Q: How does a binder grip a surface where greasy side chains lie among acidic ones? The target is a DUF386 family protein from Helicobacter, and the binder is a 93-residue minibinder.

Target sequence: MAIVTDFFSVKDSINANKNLQKVSDFLESLLLVESKSDFGAFSKNDFKKNKRVDLDNGIFAILQTYGLKKEKDAFFETHRKYVDFQLTLKGAEGFLLGDSKLFKVKKEYNDERDLIVYKRGLCVHRIFSVAGTLCVFLPCDVHAGGIKFSDLDSGLSKKDSKKVYKVVVKIPIDLVDFKI

Starting binder: GKPNYTDSDVKKLKGDGKQLSRESENADDDKELQKALKEFKKAYRDFMFAFLINDKSLSKEEKNKKLNKLYDKAEKAAKKLREALERWKRRNQ

Modelled complex:
């Protein structure tokens, strides 16, 4: 079951898990900005190159930036080994989301990429992620990111509505104990 | 080398950073305080990224030397920020 929330609303809950304290601190440090282009020790080029950083204990982060795409071009995926913590840092993106049982597999599990690819299925949720929004995706959460919702007035500038800067933290599933 | 700070020192730096940043948000027009806040945020992030990221290209000694330098800079910047905040508070009583 996916979680969509403001990061600071759940920061203390994340930090209460000893396995995730570095994740909480890392994400908070990325959000301490002094200008719109300031990502701390990281440059915009680090995001363009999908820089990967190691946070120990099998946890890593991928810095990403990209232009948004139309819903028809959505790429639907899940991961088996990792939980995704996806934090938007600048700009925004849309997600299409649904439980994996509502989708048909297009490409079977690729162990090297930790990836299952799906044909478009029933997207139960449309999620709009803005700076400071944390999305948590579990293995059952089929998601397609990078979507531009043409019917949504974001209130963002024209530049900020077309492109996203984000971080994806990959957390081994055995380090996360979600109970509902 | 060895770290010249403890886990408790890092926890204190994080707590102070949160407190000082929150208290400084309402003083947008005070140039001294905003300069000290900017310098602290940079020094704090430089330390925290070096502390949190596992850089396998560095030996343990190289990492500790880098962290000691960055910790000292962040701690000094926190002290300056606290002093600037105290001066601002006295001016705005």
């Amino acid at each position: 079951m996916a979680i969509v929330t403001d990061f600071f609303s759940v920061k203390d809950s994340i930090n209460a898990n000893k396995n995730l304290q570095k994740v909480s601190d890392f994400l908070e440090s990325l959000l301490l900005v002094e200008s719109k282009s300031d990502f701390g020790a990281f440059s915009k080029n680090d995001f363009k190159k999908n820089k990967r950083v190691d946070l120990d204990n099998g946890i890593f982060a991928i810095l990403q930036t990209y232009g948004l795409k139309k819903e028809k071009d959505a790429f639907f995926e899940t991961h088996r080994k990792y939980v995704d913590f996806q934090l938007t840092l600048k700009g925004a993106e849309g997600f299409l989301l649904g439980d994996s049982k509502l989708f048909k597999v297009k490409k079977e599990y690729n162990d090297e990429r930790d990836l299952i690819v799906y044909k478009r299925g029933l997207c139960v949720h449309r999620i709009f992620s803005v700076a400071g929004t944390l999305c948590v995706f579990l293995p059952c959460d089929v998601h397609a990111g990078g979507i531009k919702f043409s019917d949504l007035d974001s209130g963002l500038s024209k530049k900020d509505s077309k492109k996203v800067y984000k971080v994806v933290v990959k957390i081994p599933i055995d380090l996360v104990d979600f109970k509902i | 080398g060895k770290p010249n700070y403890t886990d408790s020192d890092v926890k204190k730096l994080k707590g102070d950073g949160k407190q000082l940043s929150r208290e400084s948000e309402n003083a947008d027009d005070d140039k001294e305080l905003q300069k000290a806040l900017k310098e602290f945020k940079k020094a704090y992030r430089d330390f925290m990224f070096a502390f949190l990221i596992n850089d396998k290209s560095l030996s343990k000694e190289e990492k500790n030397k880098k962290l000691n330098k960055l910790y000292d800079k962040a701690e000094k910047a926190a002290k300056k920020l606290r002093e600037a905040l105290e001066r601002w508070k006295r001016r705005n009583q």

A: It has to cover the nonpolar parts while leaving the carboxylates in water or giving them polar partners. Here the binder's second helix and the following loop lie over target Phe26, Leu30, Leu32 and Phe42, a patch bordered by target Asp25, Glu34, Asp38, Asp54 and Asp56. Every structure and binding effect discussed here is a computed estimate, with nothing measured.

Q: The starting binder is our working design, and all mutations are in the binder. Assume Lys38 to Arg is introduced. Is binding predicted to drop?

A: Yes, sharply. Lys38, in the second helix, rests against target Glu34, and with Arg the complex has no reliable placement. Both side chains are positive, so that contact doesn't explain the loss.

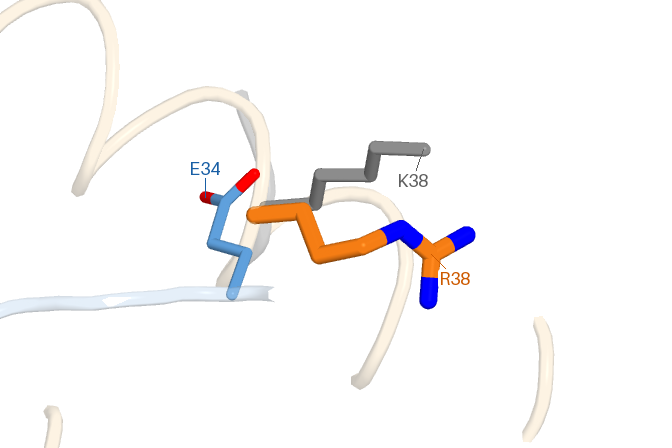
Lys38 to Arg near target Glu34, overlaid on the earlier pose, with the old side chain gray, the new one orange and target residues blue. Dashes in these pictures mark polar contacts in a single prediction; the text goes by what most predictions agree on, which may be fewer bonds.

Q: If Tyr44 to Arg were the only difference, would predicted binding stay the same?

A: No, it falls steeply. Tyr44 lies against target Leu32, whereas the mutant finds no convincing pose. A flexible, charged side chain is probably a poor cover for leucine.

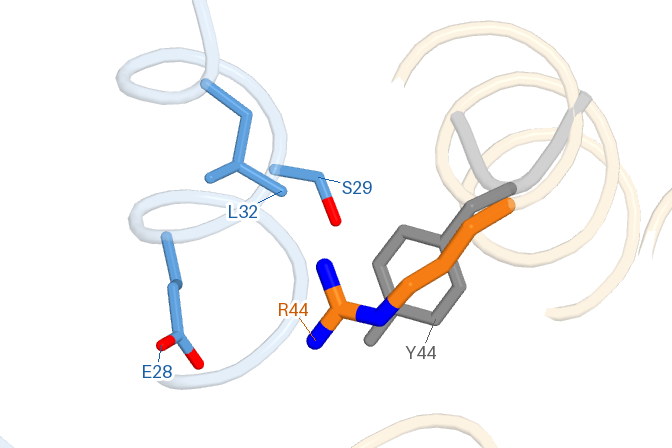
Tyr44 to Arg, overlaid near target Glu28, Ser29 and Leu32.

Q: Would you keep or drop a candidate with Arg45 to Leu, Asn54 to His and Lys56 to Arg?

A: Either way; predicted binding hardly shifts, so the working design stays. The pose changes, though. Originally, Arg45 forms salt bridges with target Glu34 and Asp38, while the loop's Asn54 and Lys56 engage target Asp54. Now Leu45 touches target Val10, His54 makes a backbone hydrogen bond with target Leu175, and Arg56 leans on that same leucine. This says little about what the original site tolerates.

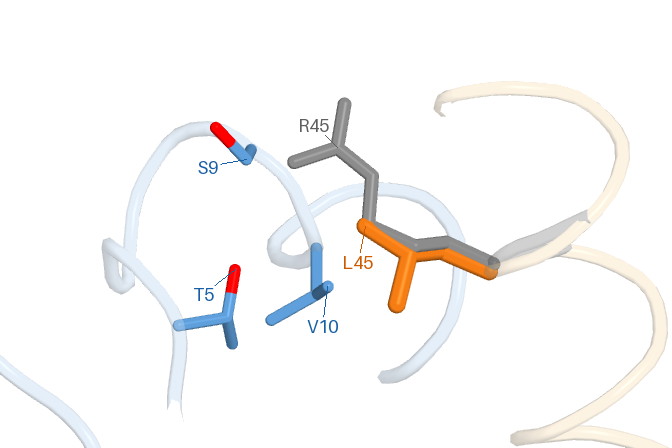
Arg45 to Leu near target Thr5, Ser9 and Val10, with the old binder overlaid on the new pose.

Q: Suppose someone swaps Lys41 to Ser. Is that an upgrade?

A: No, a large predicted downgrade. Lys41 only grazes target Glu34, yet the Ser candidate has no dependable pose. Losing positive charge near an acid may matter, but so faint a contact hardly accounts for it.

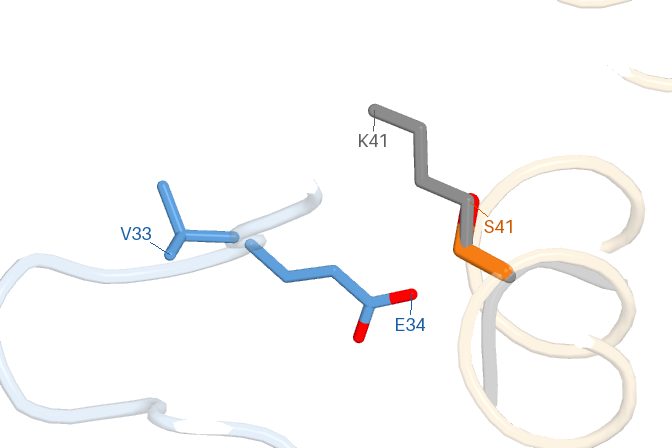
Lys41 to Ser, overlaid near target Val33 and Glu34.

Q: What is the net effect of Asn54 to Leu?

A: A heavy loss in predicted binding, with the docking left uncertain. Asn54 hydrogen-bonds to target Asp54 and Asp56 and also pairs backbone to backbone with the former. Leu cannot make side-chain hydrogen bonds, and would presumably crowd those acids with hydrocarbon.

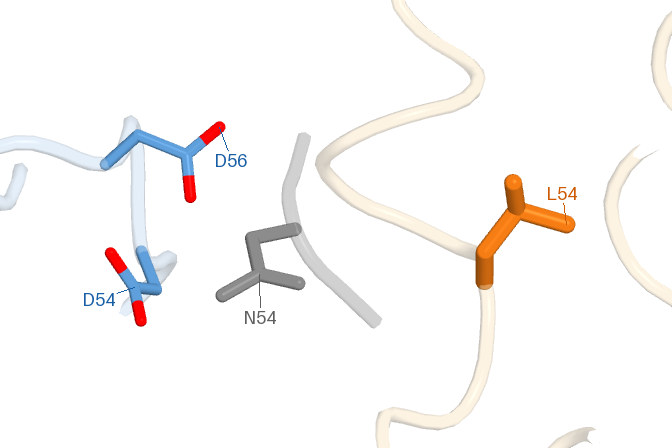
Asn54 to Leu, overlaid near target Asp54 and Asp56.

Q: Assume Arg45 to Glu. Is binding predicted to drop?

A: Yes, a long way, and no clear pose remains. Besides its salt bridges, Arg45 packs against target Leu32 and hydrogen-bonds to its backbone. Glu cannot donate that bond and would likely repel target Glu34 and Asp38.

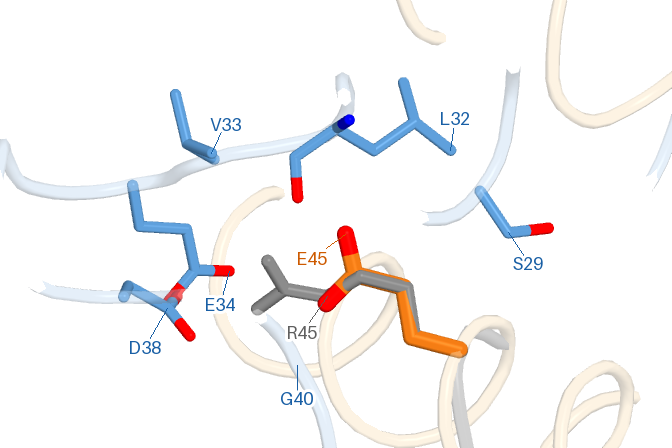
Arg45 to Glu, overlaid near target Leu32, Glu34 and Asp38.

Q: With Lys14 to Asn, Arg45 to Ser and Phe49 to Ile, would predicted binding stay the same?

A: No, it decreases. The candidate gives up the first helix's salt bridge from Lys14 to target Asp25, shortens Arg45, and reshapes position 49, which covers target Phe26, Leu30 and Phe42. Its placement is unresolved, and no single mutation can be blamed.

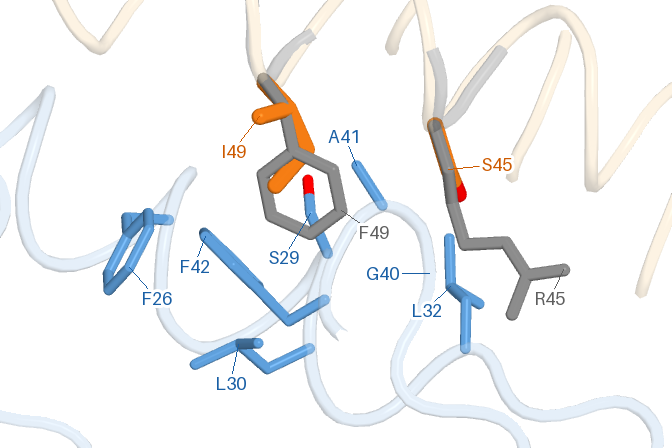
Phe49 to Ile and Arg45 to Ser, overlaid near target Phe26, Leu30, Leu32 and Phe42.

Q: Would you keep or drop Ile53 to Pro?

A: Drop it; predicted binding suffers badly, and the pose becomes doubtful. Ile53, just past the second helix, nestles against target Phe26, Phe42 and Val53. Pro has less reach and restricts the backbone, which could also disturb neighbouring binder Asn54.

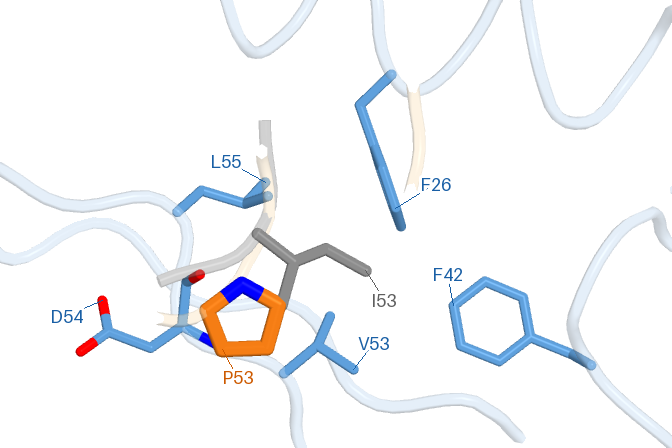
Ile53 to Pro, overlaid near target Phe26, Phe42 and Val53.

Q: Suppose we swap Arg45 to Leu, Phe49 to Trp and Ile53 to His. An upgrade?

A: No, a severe predicted downgrade, without a trustworthy pose. Arg45's salt bridges become impossible, while the nonpolar patch around target Phe26 faces a bulkier ring at 49 and a more polar one at 53. Any of these could contribute.

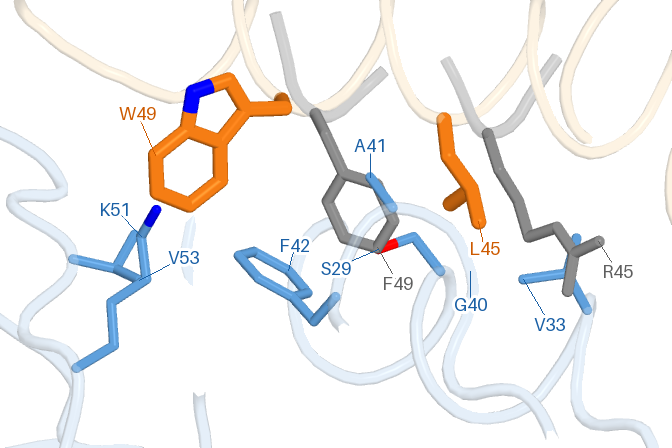
Phe49 to Trp and Arg45 to Leu, with target Ser29, Val33, Gly40, Ala41 and Phe42.

Q: What is the net effect of Arg45 to Gln?

A: A large predicted loss, again with no settled placement. Gln can donate hydrogen bonds but is shorter and neutral, so polarity alone seems insufficient beside target Glu34 and Asp38.

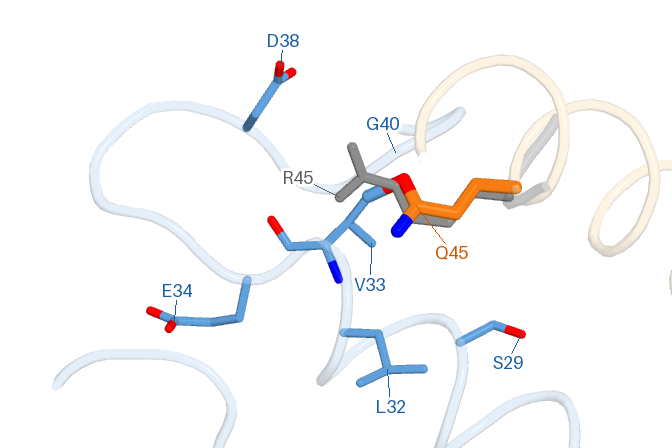
Arg45 to Gln, with target Leu32, Glu34 and Asp38.

Q: Assume Tyr44 to Phe, Arg45 to Glu and Leu52 to Tyr. Is binding predicted to drop?

A: Yes, drastically, and the docking is ambiguous. Phe44 keeps a ring for target Leu32, while Tyr52 adds bulk where Leu meets target Lys22, Asp25 and Phe26. Glu45 is very damaging by itself, so the other mutations cannot be judged.

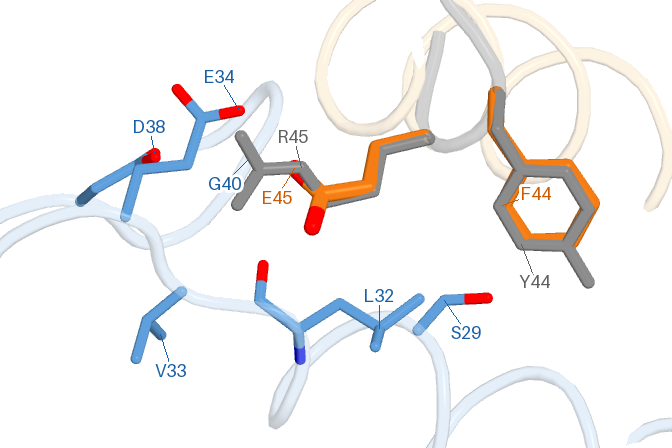
Arg45 to Glu and Tyr44 to Phe, overlaid near target Leu32, Glu34 and Asp38.

Q: If Leu52 to Ile were the only difference, would predicted binding stay the same?

A: No, it increases, and this becomes the working design. Ile52 touches target Lys22, Asp25 and Phe26 just as Leu does, while binder Asn54 loses a hydrogen bond to target Asp54 and its packing against target Asp56. The different branching may fit better, but the contacts don't explain the gain.

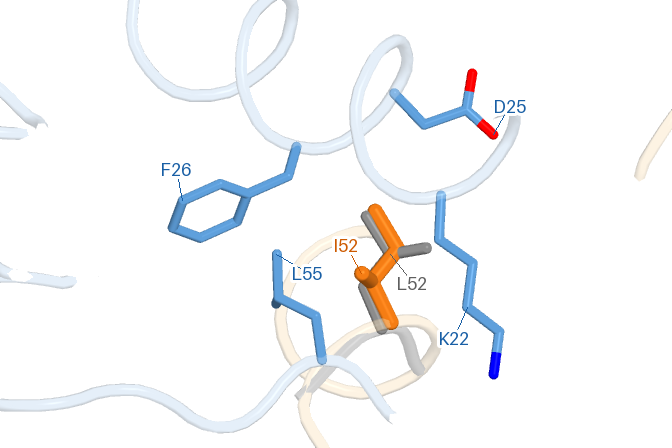
Leu52 to Ile, with target Lys22, Asp25, Phe26 and Leu55.

Q: With Ile52 in place, would you keep or drop Lys38 to Arg?

A: Either way; predicted binding is about level, and Lys stays. Arg rests against target Glu34 as Lys does. The same mutation is very costly in the starting binder, so its effect evidently depends on the background.

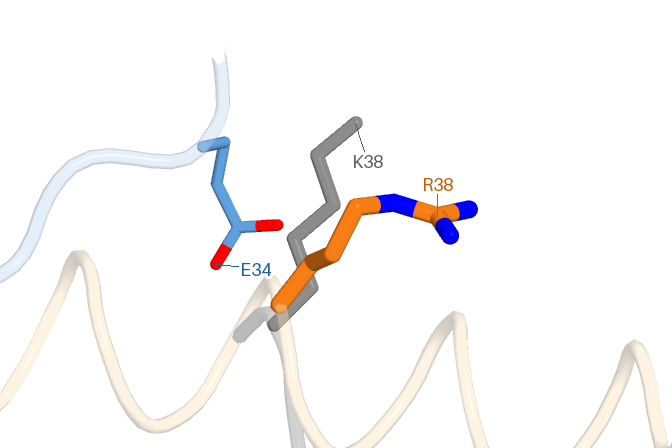
Lys38 to Arg, with target Glu34.

Q: Suppose someone swaps Ile52 to Glu. An upgrade?

A: No, a major predicted downgrade that leaves no credible pose. Target Lys22 might welcome an acid, but Glu would also sit by target Asp25 and Phe26. Repulsion and lost nonpolar packing probably dominate.

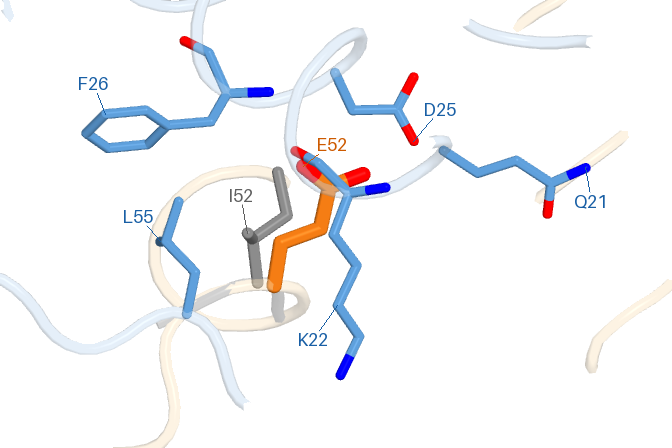
Ile52 to Glu, overlaid near target Lys22, Asp25 and Phe26.

Q: What is the net effect of Phe49 to Leu, Ile52 to Leu and Lys89 to Arg?

A: A large gain in predicted binding, and all three are carried forward. Leu49 still meets target Phe26, Ser29 and Leu30, with less reach toward target Phe42. Leu52 restores the starting residue and keeps the same partners. Position 89, in the third helix, has no lasting target contact before or after. A smaller residue at 49 may let the helix seat better, but that mutation is not isolated.

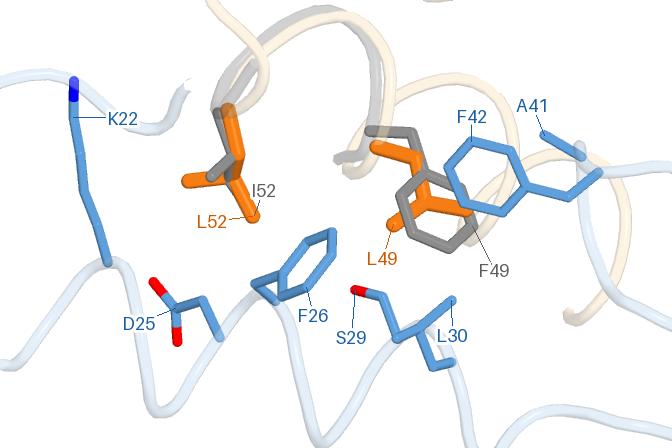
Phe49 to Leu and Ile52 to Leu, with target Lys22, Asp25, Phe26, Ser29, Leu30 and Phe42.

Q: Assume Gly17 to Leu. Is binding predicted to drop?

A: No, it is predicted to rise, giving a new working design. Gly17, in the first helix, makes no stable contact, whereas Leu reaches target Leu32. Binder Met48 also gains contact with target Ser29, and binder Lys18 no longer sits close to the like-charged target Lys11. Extra nonpolar burial is a plausible cause, and Leu also favors a helix more than Gly does.

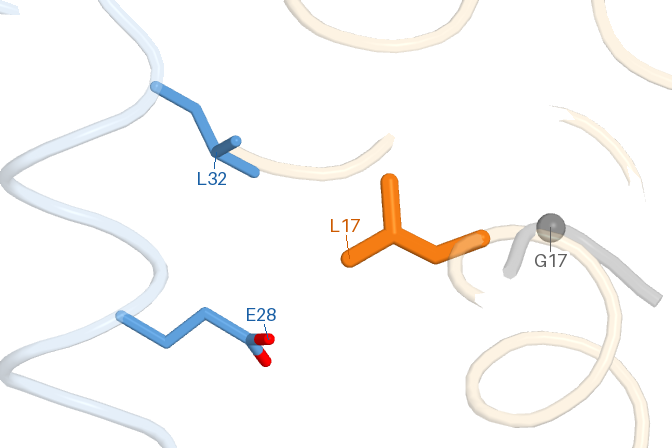
Gly17 to Leu, with target Glu28 and Leu32.

Q: With Arg45 to Lys, Leu52 to Met and Ile53 to Phe, would predicted binding stay the same?

A: No, it decreases greatly. Lys45 hydrogen-bonds to the backbone of target Leu30, Leu32 and Asp38, but lacks Arg's salt bridge to Asp38. Met52 keeps Leu's partners, while Phe53 loses target Phe26 and touches target Lys51. Binder Asn54's backbone pairing also disappears, as do the contacts of binder Lys38 with target Glu34 and binder Met48 with target Ser29. The new contacts apparently don't compensate, though the blame can't be divided.

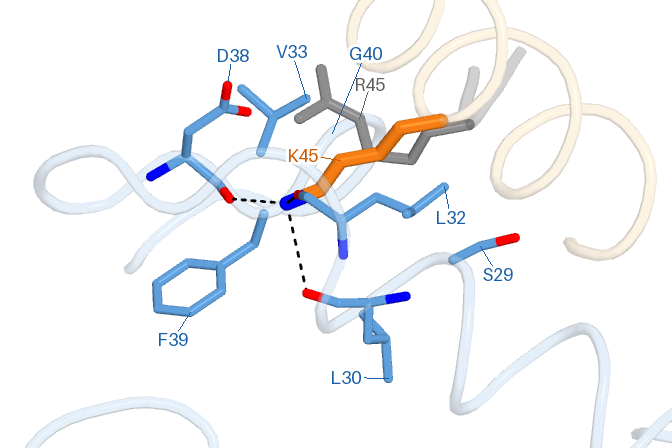
Arg45 to Lys, with target Ser29, Leu30, Leu32, Asp38 and Gly40.

Q: Would you keep or drop Leu17 to Phe, Asp46 to Glu and Leu49 to Tyr?

A: Drop it; predicted binding suffers greatly. Phe17 still touches target Leu32, and Glu46 loses Asp's faint contact with target Gly40 and Ala41. Tyr49 hydrogen-bonds to the backbone of target Ser29 but no longer covers target Phe26. Binder Arg45 and Met48 stop packing on that serine, and binder Asn54 loses its hydrogen bond to target Asp56. Tyr may be pushing the helix out of place, although any of the mutations could be responsible.

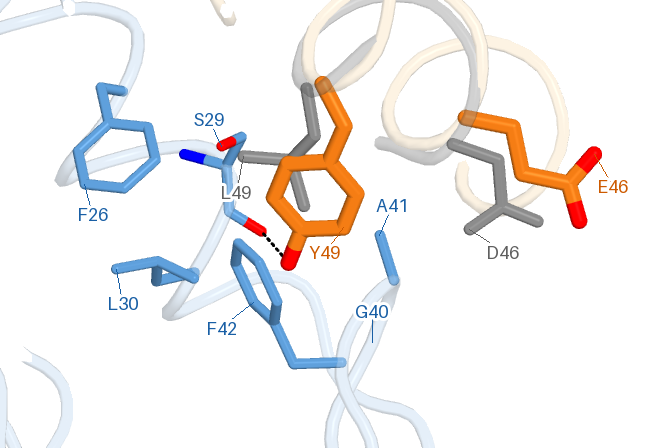
Leu49 to Tyr and Asp46 to Glu, with target Phe26, Ser29, Leu30, Gly40 and Ala41.

Q: Which design is best overall?

A: The one that differs from the start by Gly17 to Leu, Phe49 to Leu and Lys89 to Arg. It is predicted to bind far better, with a confidently modelled interface.

Final binder: GKPNYTDSDVKKLKGDLKQLSRESENADDDKELQKALKEFKKAYRDFMLAFLINDKSLSKEEKNKKLNKLYDKAEKAAKKLREALERWRRRNQ

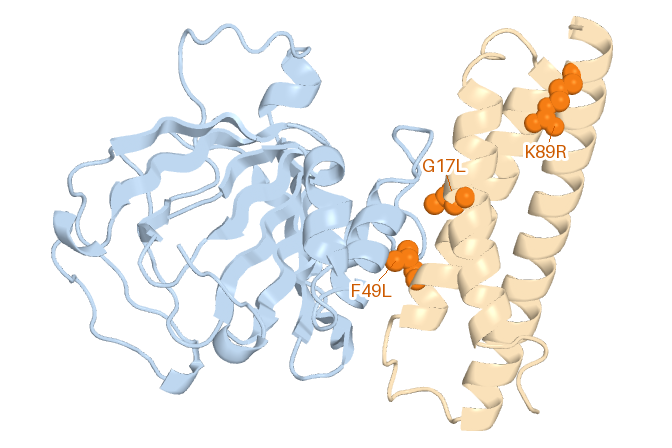
The whole final complex, with the target pale blue, the binder pale orange and side chains that differ from the start as orange spheres.

Q: What does this target want from a binder?

A: The predictions favor a compact aliphatic centre, with binder Leu49, Leu or Ile at 52, and Ile53 gathered around target Phe26. Beside it, binder Leu17 and Tyr44 cover target Leu32, and Met48 rests on target Ser29.

At the rim, they favor positive charges and hydrogen-bond donors. Binder Arg45 pairs with target Asp38 and the backbone of target Leu32, and no candidate that replaces it comes out ahead. Binder Asn54 bonds to the backbone of target Asp54 and to target Asp56. Binder Lys14 pairs with target Asp25, and Lys38 and Lys41 are worth retaining on the side facing target Glu34.

They disfavor acids at binder positions 45 and 52, Gln at 45, Arg at 44, Ser at 41, Pro at 53 and Leu at 54. Bulkier rings at 49, 52 and 53 also look unpromising, though that evidence comes only from combined mutations.